The target is a polyketide cyclase from Pseudomonadota.

Target sequence: MLKTVNVSKTMPIPAETVWSAIAGIGGLERWFPVIAACRVQGDGVGALRVLTLAAGGEMTDRIELIDHDRRRFRYNRIESPFPVNRYLGTVDVAETVDGRTVVEWVVDIEAEAESRELLEFVRQAITDGVAGLERDLLDLAASISASEAL

Starting nanobody, numbered sequentially along the chain: QVQLQESGGGLEQAGDSLRLSCAASGLTGRIFLMGWFRQAPGKEREFVAYIFALEGITYYTNSVKGRFTISRDNAKNTVYLQMNSLKPEDTAVYYCARLVLPPVGGSERLLHYWGQGTQVTVSS

All structures and binding outcomes here are computed predictions, with no experiment behind them.

The first mutant makes E55A/H112Y in the starting nanobody, our initial baseline. Binder E55, in CDR2, hydrogen-bonds with target S115, R116 and E117, while H112, in CDR3, rests on target A55. Of the two designs, the better predicted binder is the baseline, by far. The mutant has no reliable pose to inspect. Losing glutamate's side-chain hydrogen bonds is a plausible cause, though the tyrosine may contribute.

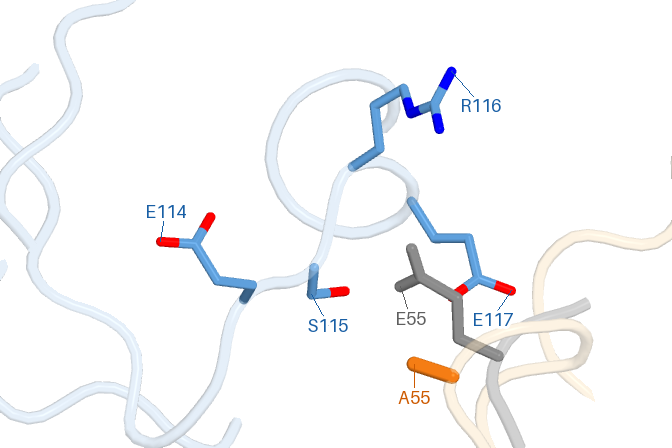
E55A beside target E114, S115, R116 and E117, with the old side chain gray, the new one orange and target residues blue. Dashes in these pictures mark polar contacts in a single prediction; the text counts only contacts that most of the models share.

L54K/H112W changes a CDR2 leucine that lies against target E117 and bonds to it through the backbone, along with the histidine on target A55. This mutant is predicted to bind more strongly, and becomes the baseline. Both new residues keep the old contacts. Lysine may complement E117's negative charge and tryptophan may cover A55 better, but their effects cannot be separated.

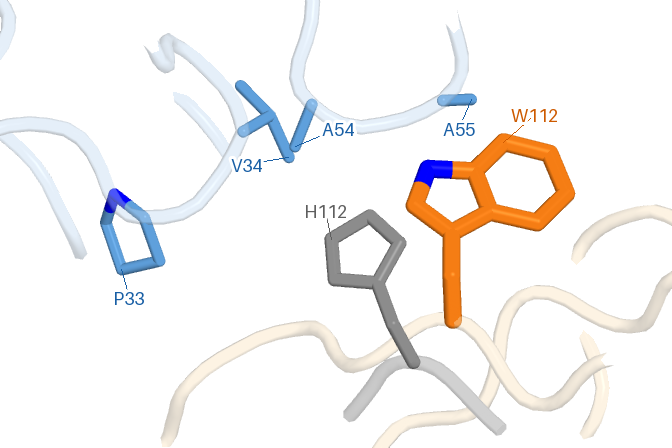
H112W with target P33, V34, A54 and A55.

In F32Y/S107I, the old CDR1 phenylalanine touches target E120 and F121, while the CDR3 serine has no lasting partner. Predicted binding moves neither up nor down appreciably, so the baseline stays. Y32 also reaches target Q124, and binder A53 gains a backbone hydrogen bond to target E117, but I107 remains unengaged. Extra contacts need not improve a design.

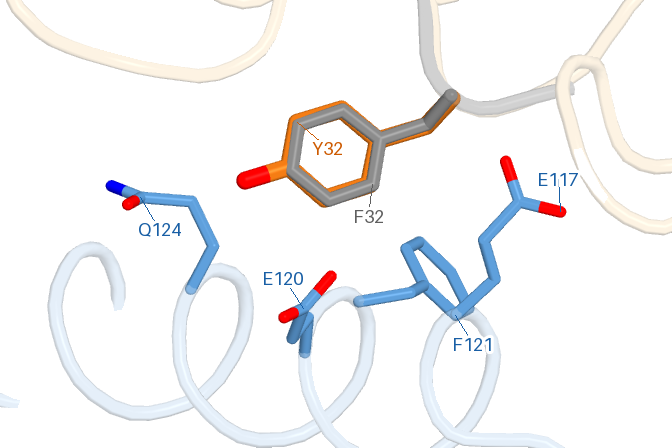
F32Y with target E117, E120, F121 and Q124.

E55D/E108L shortens the glutamate bonded to target S115 through E117 and replaces a CDR3 glutamate that only grazes target Q124 and D128. Between mutant and baseline, the prediction heavily favors the baseline. No dependable pose emerges. Aspartate keeps the charge, so reach may matter at position 55, although the leucine could also be responsible.

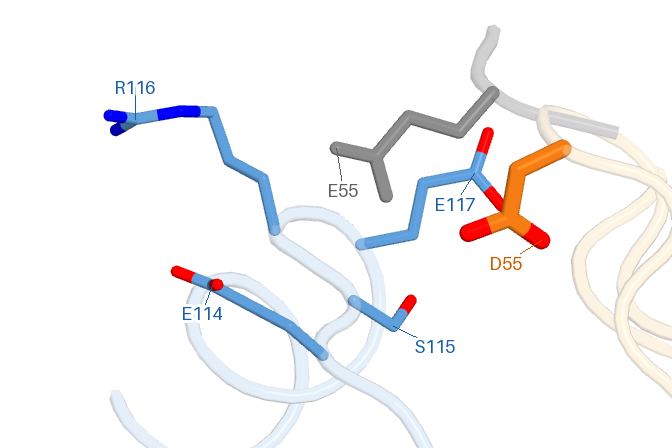
E55D with target E114, S115, R116 and E117.

I57T/E108K alters the CDR2 isoleucine against target S115 and reverses the charge beside target Q124 and D128. The mutant is expected to bind far less strongly and is dropped. Its placement is uncertain, so contacts cannot explain the loss.

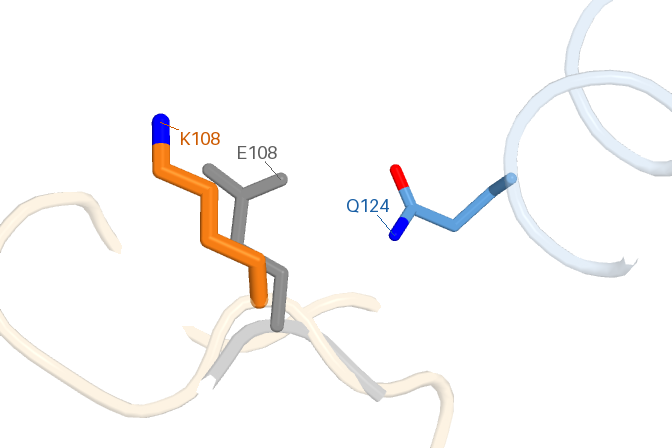
E108K with target Q124.

Y59I/R109K replaces a CDR2 tyrosine resting on target P83 and a CDR3 arginine touching target P33 and D128. Modelled binding moves sharply upward, and both edits enter the baseline. I59 lies across target P81, F82 and P83, while K109 keeps only P33. Binder Y50 trades target F82 for a hydrogen bond to the backbone of target G56, and binder R30 and F47 gain packing against target E120 and G57, respectively. A branched aliphatic side chain plausibly suits the nonpolar P81 to P83 loop, though neither edit is tested alone.

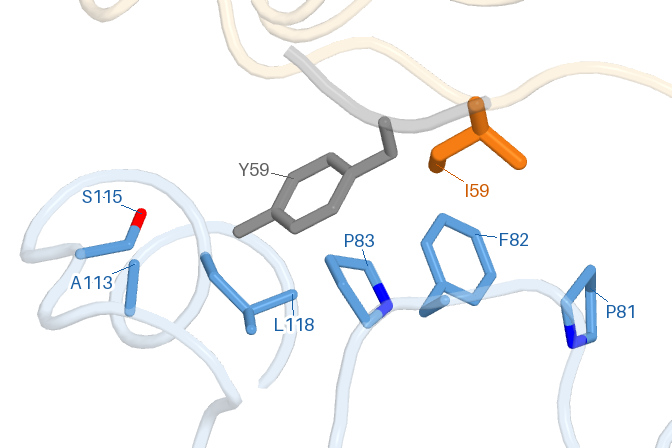
Y59I with target P81, F82, P83, A113, S115 and L118.

Y50S/K54Y edits the CDR2 tyrosine that touches target A55 and bonds to G56, plus the lysine against target E117. Of the pair, the baseline is the better predicted binder. Y54 preserves the E117 contacts, but S50 has no steady partner, and binder F47 loses target G57. Serine is probably too short, and removing the positive charge near E117 may also cost something.

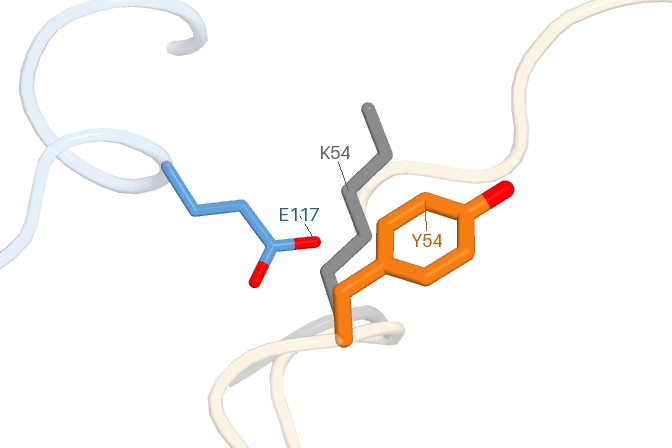
K54Y with target E117.

A53G/I59Y changes the CDR2 alanine whose backbone bonds to target E117 and reverts the isoleucine on target P81 to P83. This mutant is predicted to bind much less strongly and is set aside. It finds no convincing pose. Earlier designs dock with Y59, so the reversion may not be the whole story: glycine could loosen the loop.

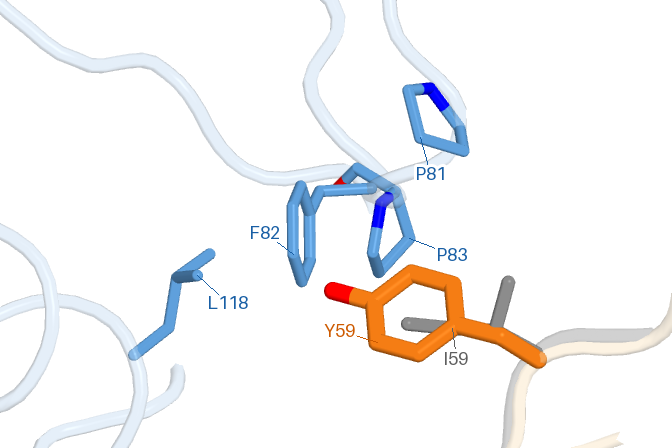
I59Y, laid onto the earlier design's pose, with target P81, F82, P83 and L118.

K109R/W112F reverts the lysine on target P33 and shrinks the ring on target A55. Computed binding moves upward, making this the baseline. R109 keeps P33 despite sitting near the like-charged target R135. F112 touches both target A54 and A55, and framework R45 gains a hydrogen bond to A54's backbone. Binder F37 and W114 leave A55, and Y50 loses its bond to target G56. The smaller ring may let this target loop settle differently, though arginine may share the credit.

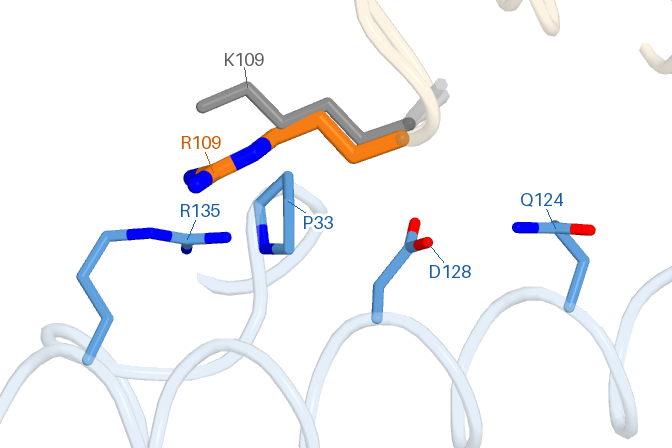
K109R with target P33, Q124, D128 and R135.

F32G/F112Y removes the ring on target E120 and F121 and adds a hydroxyl to the one on target A54 and A55. The stronger binder in the prediction is the baseline, by a wide margin. The pose shifts, G32 makes no stable contact, and binder R30 loses its salt bridge to target E120. Y112 hydrogen-bonds to the backbone of target A54, while binder R45 stops doing so. Lost packing against the target helix is a likely cause, but the hydroxyl may interfere too.

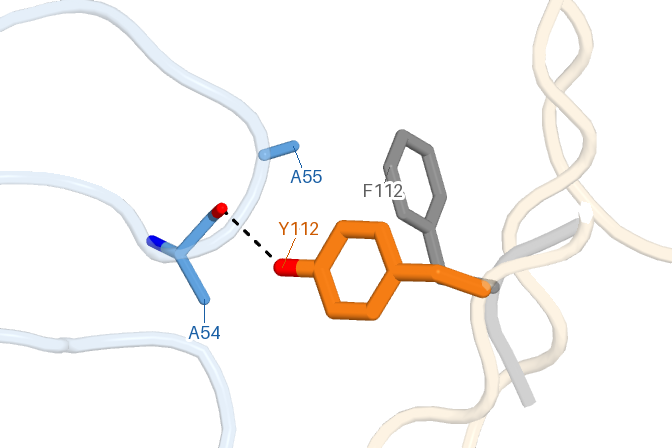
F112Y with target A54 and A55, the old binder laid onto the new pose.

K54L/L101F reverts the lysine against target E117 and enlarges a CDR3 leucine on target Q124. The mutant is expected to bind far less strongly, so the baseline stands. L54 retains the E117 contacts and F101 adds target F121, but the binder shifts. Its F32 loses target E120, L33 loses target F121, and R45 loses its bond to target A54. The new ring may crowd its neighbors around F121, compounding the loss of charge.

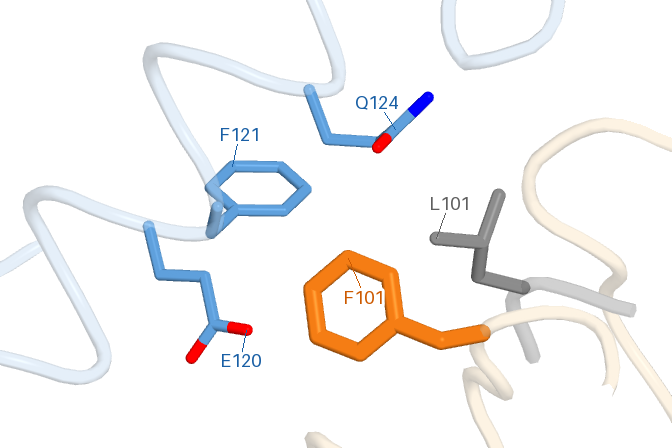
L101F with target E120, F121 and Q124.

F32Y/K54N changes the phenylalanine on target E120 and F121 and the lysine on target E117. Predicted binding moves steeply downward, and neither edit is kept. N54 adds a hydrogen bond to E117, yet in the altered pose Y32 disengages and binder R45 releases target A54. F32Y is tolerated in the earlier mutant, which casts suspicion on losing lysine, although the baseline has since changed.

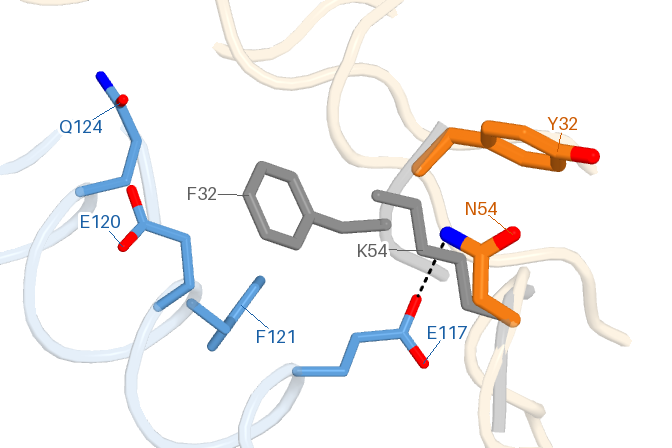
K54N and F32Y with target E117, E120, F121 and Q124.

Y50W/L110S enlarges the tyrosine on target A55 and replaces a CDR3 leucine that nestles among target V34, F121, Q124 and A125, its backbone bonded to D128. Of the two, the baseline is much the better modelled binder. The mutant cannot be placed reliably. Serine probably leaves a largely nonpolar hollow unfilled, and tryptophan may be too bulky.

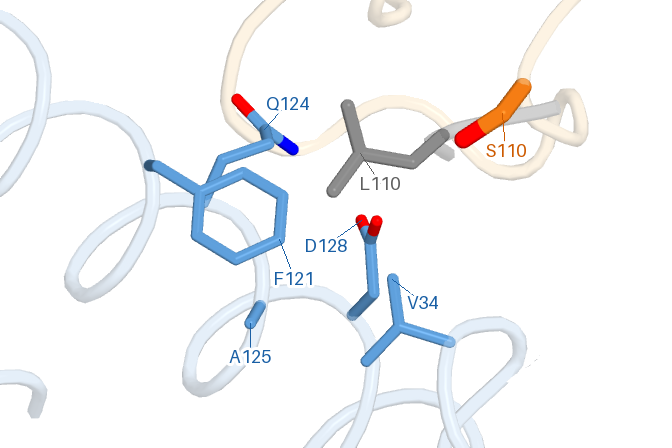
L110S with target V34, F121, Q124, A125 and D128.

R30A/F32W removes the CDR1 arginine salt-bridged to target E120 and enlarges the ring on target E120 and F121. This mutant is predicted to bind far more weakly and is discarded. A30 has no steady partner, and W32 adds target Q124 in a displaced pose. Binder R45 loses its bond to target A54, while L99 and L110 lose target V34 and F121, respectively. Either the missing charge pair or the added bulk could unseat the binder.

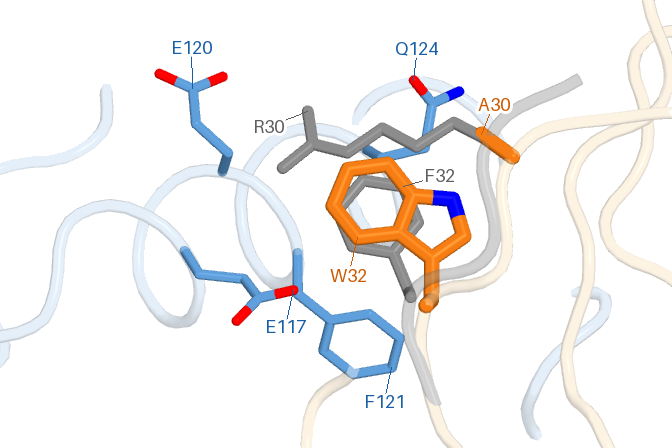
F32W and R30A with target E117, E120, F121 and Q124.

L33F/Y50F changes the CDR1 leucine spanning target F82 and F121 and strips the hydroxyl from the tyrosine on target A55. Computed binding falls far below the baseline, which is retained. F33 keeps only F121, F50 stays on A55, and binder R45 loses its bond to target A54. Leucine may fit between the target's rings better. The hydroxyl has no steady hydrogen bond to the target in this baseline, but an indirect role remains possible.

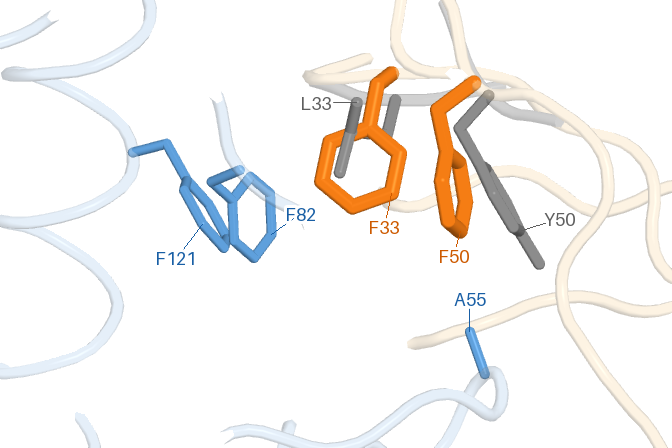
L33F and Y50F with target A55, F82 and F121.

E55N/R109T replaces the glutamate bonded to target S115 through E117 and the arginine on target P33. Each old residue sits near a like charge, target E117 and R135 respectively. The better predicted binder is the baseline, by a long way. No trustworthy pose is found. Any relief of repulsion seems outweighed by lost hydrogen bonds or packing.

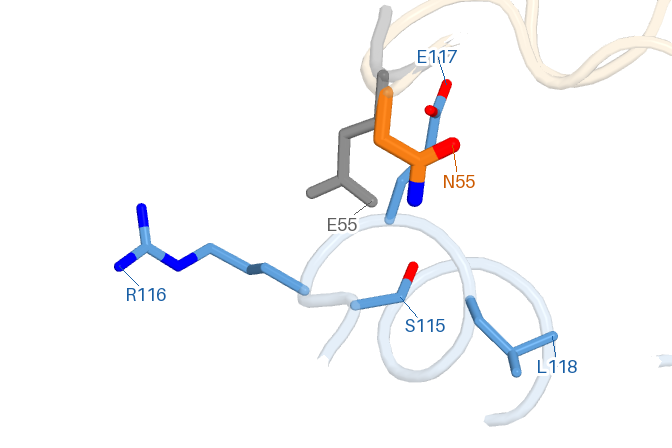
E55N, laid onto the earlier design's pose, with target S115, R116, E117 and L118.

The best design overall carries L54K/Y59I/H112F, with position 109 back at arginine. Its interface is confidently modelled, and it is predicted to bind far better than the start.

Final sequence: QVQLQESGGGLEQAGDSLRLSCAASGLTGRIFLMGWFRQAPGKEREFVAYIFAKEGITIYTNSVKGRFTISRDNAKNTVYLQMNSLKPEDTAVYYCARLVLPPVGGSERLLFYWGQGTQVTVSS

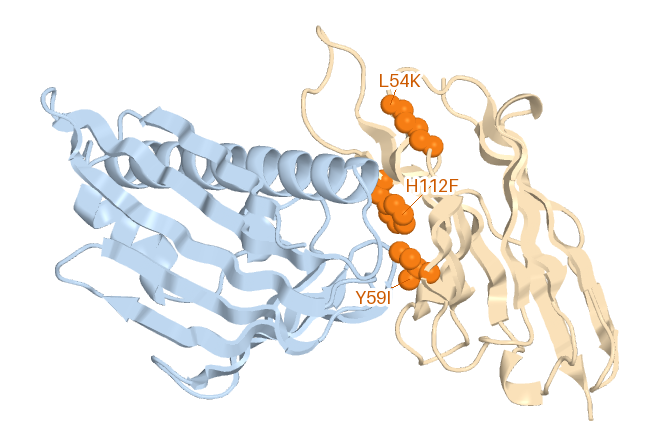
The final complex, with the target pale blue, the binder pale orange and side chains that differ from the start as orange spheres.

The predictions favor a binder that meets the target's S115 to E120 stretch with polar groups: glutamate at 55 for hydrogen bonds, lysine at 54 beside target E117, and arginine at 30 paired with target E120. They also favor closely fitted nonpolar side chains: F32, L33, F52, L99 and L110 around target F121, and isoleucine at 59 against target P81 and F82. At the target's A54 to G57 segment, the preferred arrangement has phenylalanine at 112 and tyrosine at 50, supported by framework R45 and F47.

Because the edits come in pairs, the cautions about single positions are inferences. Every mutant replacing binder E55 or E108 loses a reliable pose, although E108's faint contacts do not explain why. The predictions also discourage much smaller side chains at 30, 32, 50 or 110, glycine at 53, loss of the positive charge at 54, and larger rings at 32, 33 or 101, even when they add a contact.